# Side-chain substitutions in a minibinder against an acetyltransferase

The target is an acetyltransferase from Microbacteriaceae, and the sequence used here may be a single domain of the protein.

Target sequence: MAEQDTGARHVARDGRVYRTEVVGWDDPRGARIRAAMEAEMDVRYEGRHADDPDWPAKAAVAFDPADVEAVVLLVLDGDDRDAAAHGVIRHLGDELELKKVVVDPAHRGTGLARVLMAELERVARERGARRLILQTGDRQPDAIQLYATAGWLPIDVYPPYIPVTNSVCFEKPLG

Its binding site brings together several helices, neighbouring strands and a glycine-rich loop. The binder is a helical protein of 77 residues that meets this site mainly through its first helix, third helix and C-terminal tail.

Starting binder: RSLKQMYFLLIYPDFPPEYQEKLKKIYEEAVKLYEKYGGDEENEEYLKEQEKIFEKYDALMEELYEKNVEKLDRVVN

All structures and outcomes here are computed predictions of the interface, not measurements. Each design is made from, and compared with, the best one so far, called the parent.

## D73G and R74A

For binding to the target, D73G with R74A is predicted to be very harmful. In the parent, binder D73 hydrogen-bonds to the target backbone from G109 through A113, while binder R74 lies against target R108 and makes a backbone hydrogen bond to R44. The variant cannot be placed reliably on the target. Losing the aspartate's network is a plausible cause, although this design does not separate the two substitutions. Neither is kept.

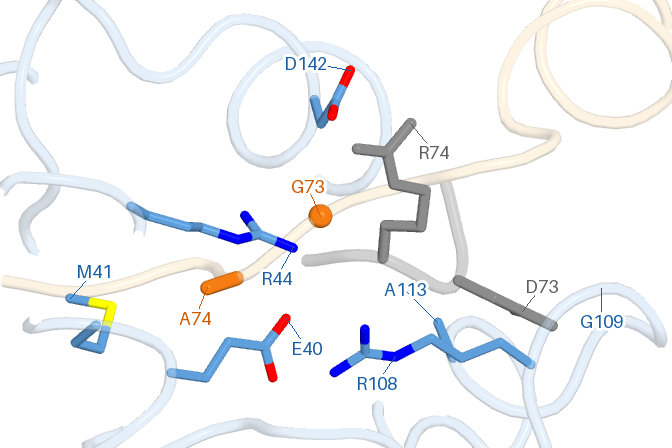
D73G and R74A laid onto the parent's pose, with old side chains gray, new ones orange and target residues, including R44, R108 and G109, blue. Here and below, any dashes link polar atoms that lie close in one sampled model; only those that persist from model to model count as bonds in the text.

## V69E

Against the target, the V69E variant is predicted to perform worse than the parent. Binder V69, in the third helix, rests against target R13, G109 and T110. Glutamate might seem a good partner for R13, but no dependable pose emerges. Perhaps the cost of stripping water from a charge so close to the loop outweighs any attraction. Valine stays.

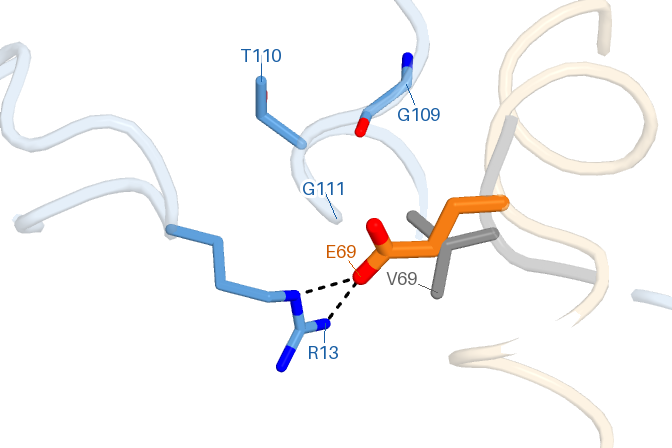
V69E beside target R13, G109, T110 and G111.

## V76I

The calculations indicate that V76I favors complex formation. In the binder's tail, V76 touches target M37, M41 and R44. Isoleucine keeps these contacts and also reaches target E40 and V102, suggesting that its extra carbon fills this partly hydrophobic recess more completely. This design becomes the parent.

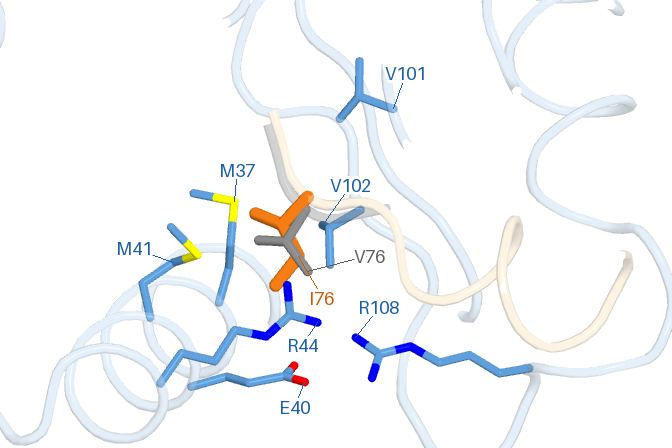
V76I among target M37, E40, M41, R44 and V102.

## D14V and L72F

Together, D14V and L72F are predicted to make a better binder. In the loop after the binder's first helix, D14 touches only target P141, whereas valine adds packing against I144 and a backbone hydrogen bond to Q145. In the third helix, phenylalanine retains leucine's contacts with target Q145 and L146 but gives up D142.

Binder Y12 loses its packing against target P141 and I144, so valine may be taking over a nonpolar patch that suits aspartate poorly. Either substitution could account for the gain, and both are carried forward.

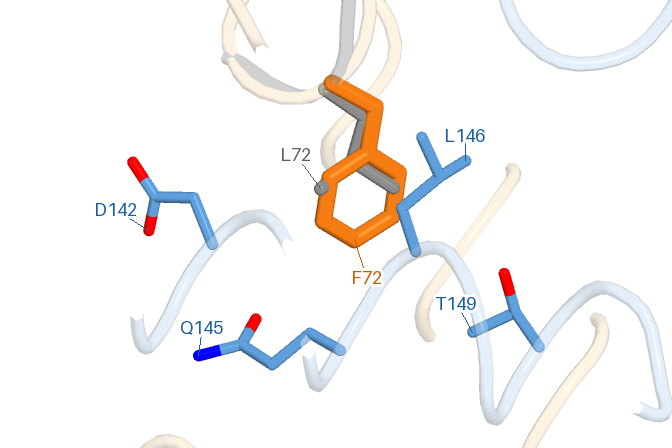
L72F near target D142, Q145, L146 and T149.

## D73A

For this binder, D73A greatly hinders predicted binding, and no trustworthy pose is found. Binder D73 sits where the target's G109–G111 loop enters the helix beginning at L112. Backbone NH groups at the start of a helix lack partners within it, making a natural site for a negative charge. Alanine's methyl group cannot accept their hydrogen bonds, which probably explains why this substitution alone is so costly. The parent stands.

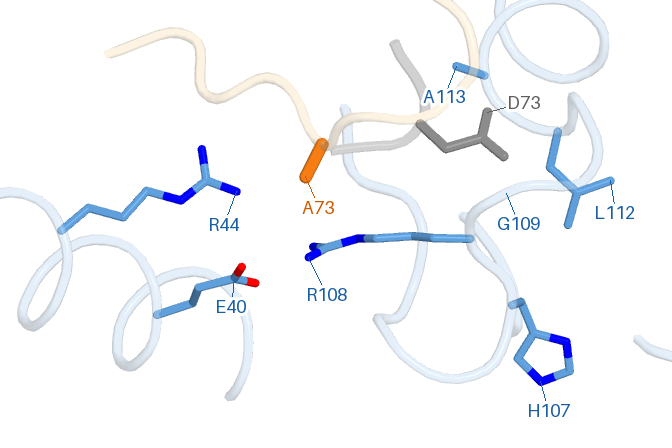
D73A laid onto the parent's pose, near target R108, G109, L112 and A113.

## F8R and K71R

F8R with K71R is computed to be beneficial for binding. In the binder's first helix, F8 lies against target P154 and V168. Arginine keeps the P154 contact, hydrogen-bonds to the target's I155 backbone and forms a salt bridge with D156. Nearby, binder Q5 trades its hydrogen bond to the target's W152 backbone for bonds to the P154 backbone and E171.

At binder position 71, arginine repeats lysine's salt bridge to target D142 and hydrogen bond to Q145. The contact changes point toward the first helix, but neither substitution is tested alone. Both enter the parent.

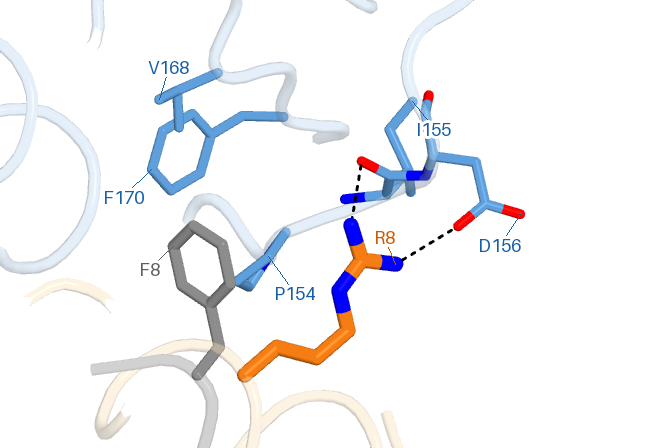
F8R beside target P154, I155, D156 and V168.

## M61L

The M61L variant is predicted to perform on par with the parent. Binder M61, in the third helix, touches target A148 and T149. Leucine reaches only T149, but binder L9 picks up the contact with A148, which may compensate. Methionine is retained.

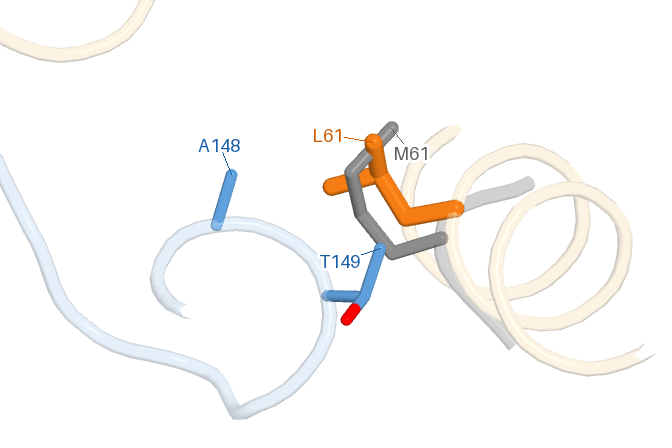
M61L next to target A148 and T149.

## E62R and I76V

The calculations indicate that E62R with I76V is roughly neutral toward complex formation. Binder E62 forms a salt bridge with target R114, whereas arginine finds no lasting partner. Valine at binder position 76 gives up target E40 and V102. The contacts do not explain why these losses are tolerated, particularly given the earlier gain from V76I alone. The parent keeps E62 and I76.

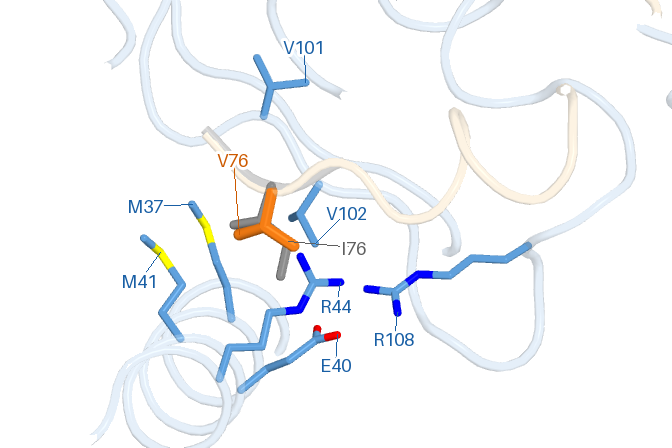
I76V among target M37, E40, M41, R44 and V102.

## D73S

D73S is predicted to leave a far poorer binder. Serine preserves the backbone hydrogen bond to target R108 but none of aspartate's bonds to G109 through A113. The binder also shifts, and its Q5 loses the bonds to target P154 and E171. A short, neutral hydroxyl side chain apparently cannot stand in for the carboxylate, so aspartate stays.

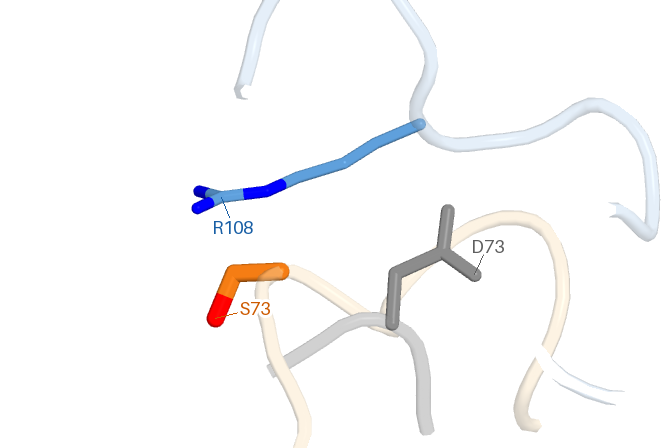
D73S near target R108, with the parent laid onto the new pose.

## L9V, F15Y, R71Q and N77V

Combining L9V, F15Y, R71Q and N77V strongly hinders modelled binding. Binder positions 9 and 15 keep their contacts, with target P154 and with Q145 and A148 respectively. Glutamine at binder position 71 still touches target D142 but loses the salt bridge and the hydrogen bond to Q145.

At the binder's C terminus, valine keeps the backbone pairing with target K100 and V101 but cannot reproduce asparagine's hydrogen bonds to T136, Y147 and the Q135 backbone. These polar losses are the likely cause, though their shares are unknown. Nothing is carried forward.

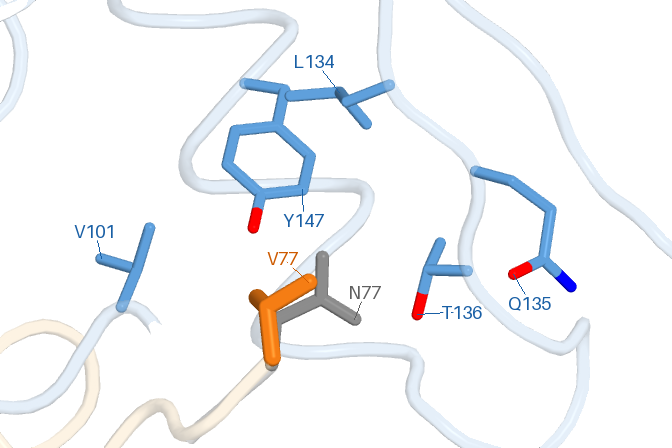
N77V among target V101, Q135, T136 and Y147.

## K24E

For binding to the target, K24E is predicted to be inconsequential. Position 24 lies in the binder's second helix, where neither residue makes sustained contact with the target, so the charge reversal is presumably too remote to matter. The parent is unchanged.

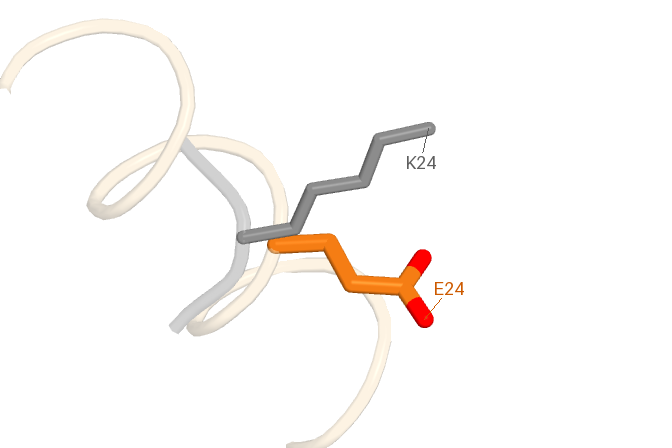
K24E, with no target residue close enough to be drawn.

## R8K, F72I, D73W and I76N

The variant carrying R8K, F72I, D73W and I76N is predicted to perform far worse than the parent. Binder K8 only grazes target P154 and I155, losing the D156 salt bridge, and binder I72 leaves target Q145, L146 and T149 for D142.

In a shifted pose, binder W73 packs against target residues including V101, V103 and L146, while binder N76 bonds to target V101, T136 and Y147, the partners of N77 in the parent. The new contacts apparently cannot repay the losses, which include the whole aspartate network. The design is set aside.

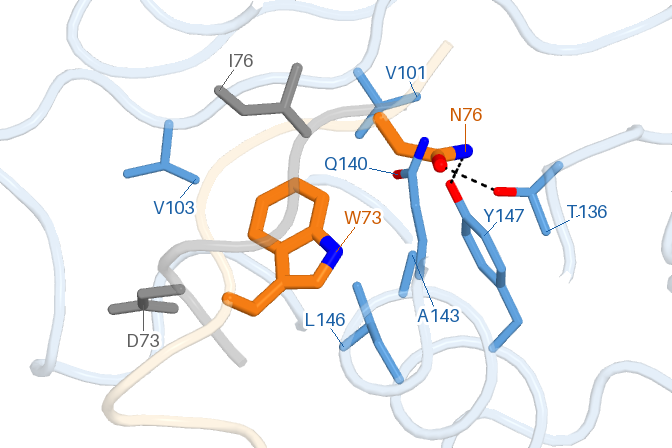
D73W and I76N near target V101, V103, T136, L146 and Y147.

## R8P, A30L, Y34E and R71K

The calculations indicate that R8P, A30L, Y34E and R71K together favor complex formation. Binder P8 touches only target P154, giving up arginine's bonds to I155 and D156, while binder M6 and L9 gain contacts with target L153 and A148 respectively. Binder K71 keeps the links to target D142 and Q145. Positions 30 and 34, in the binder's second helix, have no persistent target contact before or after.

The contacts offer no clear explanation, though the first helix may settle better. The salt bridge at position 8 is evidently dispensable in this combination. All four substitutions are carried forward.

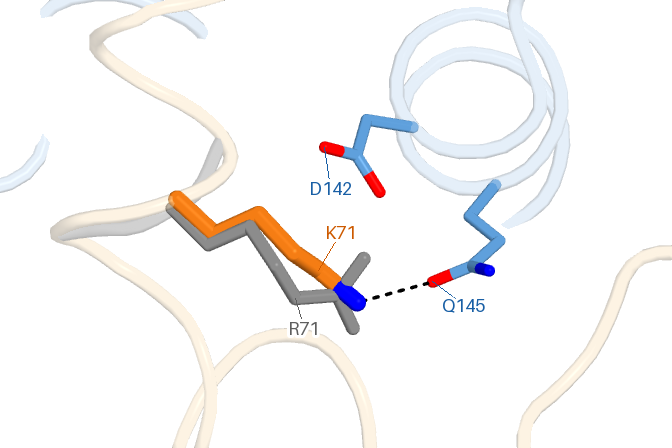
R71K beside target D142 and Q145.

## L9D, E62P, E66H and D73L

L9D, E62P, E66H and D73L are predicted to leave a much poorer binder, whose placement on the target is uncertain. In the parent, L9 packs against target A148, P154 and F170, and binder E62 and E66 form salt bridges with target R114 and R13. The substitutions put a charge on a nonpolar patch, insert proline into a helix and remove the carboxylates at 62, 66 and 73. Losing D73 may be sufficient, judging from its single substitutions. None is kept.

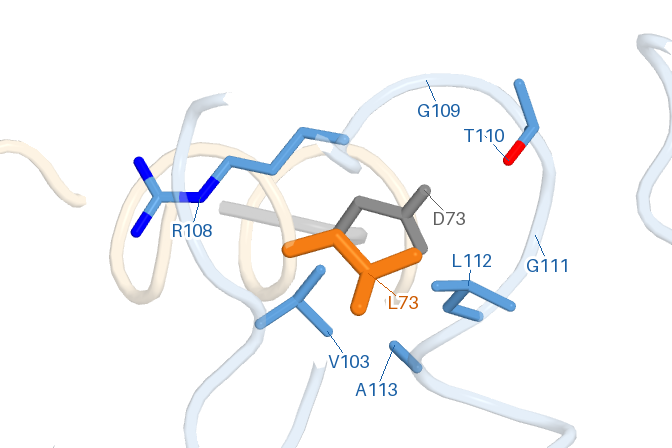
D73L laid onto the parent's pose, near target V103 and R108 through A113.

## Q5E, Y12K, E70Q and I76V

For this binder, the combination of Q5E, Y12K, E70Q and I76V hinders predicted binding. Binder E5 lacks glutamine's hydrogen bonds to the target's P154 backbone and E171, plausibly because a carboxylate cannot donate them and repels E171. Binder V76 keeps only target M37 and M41.

Binder K12 merely brushes target D138 and V168, where tyrosine has no stable contact, and binder Q70 touches target G109 as glutamate does. Positions 5 and 76 are therefore the likelier sources of the loss. The parent stands.

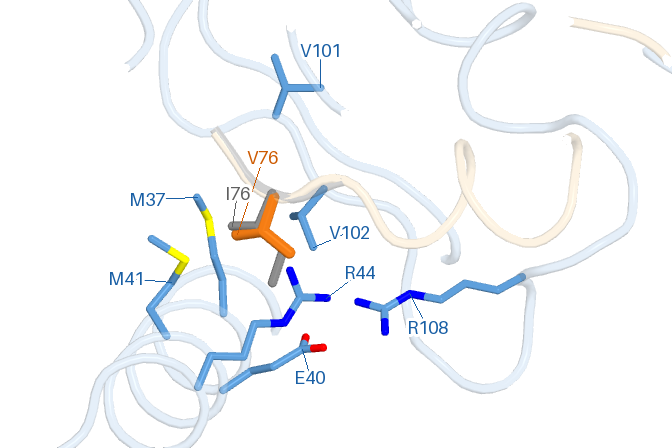
I76V with target M37, E40, M41, R44 and V102.

## The resulting binder

The best design is the one produced by R8P, A30L, Y34E and R71K. Relative to the start it carries F8P, D14V, A30L, Y34E, L72F and V76I, and it is predicted to bind far better, with a confidently modelled interface.

Final binder: RSLKQMYPLLIYPVFPPEYQEKLKKIYEELVKLEEKYGGDEENEEYLKEQEKIFEKYDALMEELYEKNVEKFDRVIN

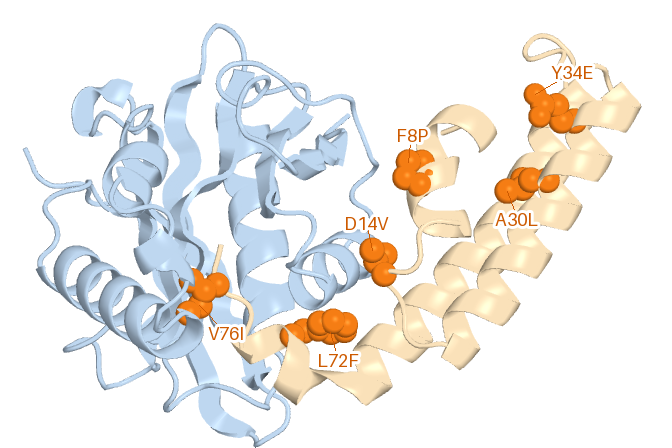
The final complex, with the target pale blue, the binder pale orange and side chains that differ from the start as orange spheres.

## What this target wants from a binder

Above all, the predictions favor aspartate at binder position 73, accepting hydrogen bonds from the target's G109–A113 backbone. Every design replacing it fares far worse. They also favor isoleucine at 76, against target M37, M41 and V102, although valine is tolerated in one combination, and compact, nonpolar valine over glutamate at 69.

Evidence from combined substitutions is less direct. It supports asparagine at 77 for target T136 and Y147, lysine or arginine at 71 for target D142, glutamine at 5 as a hydrogen-bond donor, and hydrophobic valine and phenylalanine at 14 and 72. Position 8 accommodates quite different side chains against target P154, while 24 and 61 tolerate the substitutions tried.

The predictions argue against removing the carboxylate at 73 or adding one at 69 and, more tentatively, against acidic residues at 5 or 9 and a nonpolar residue at 77.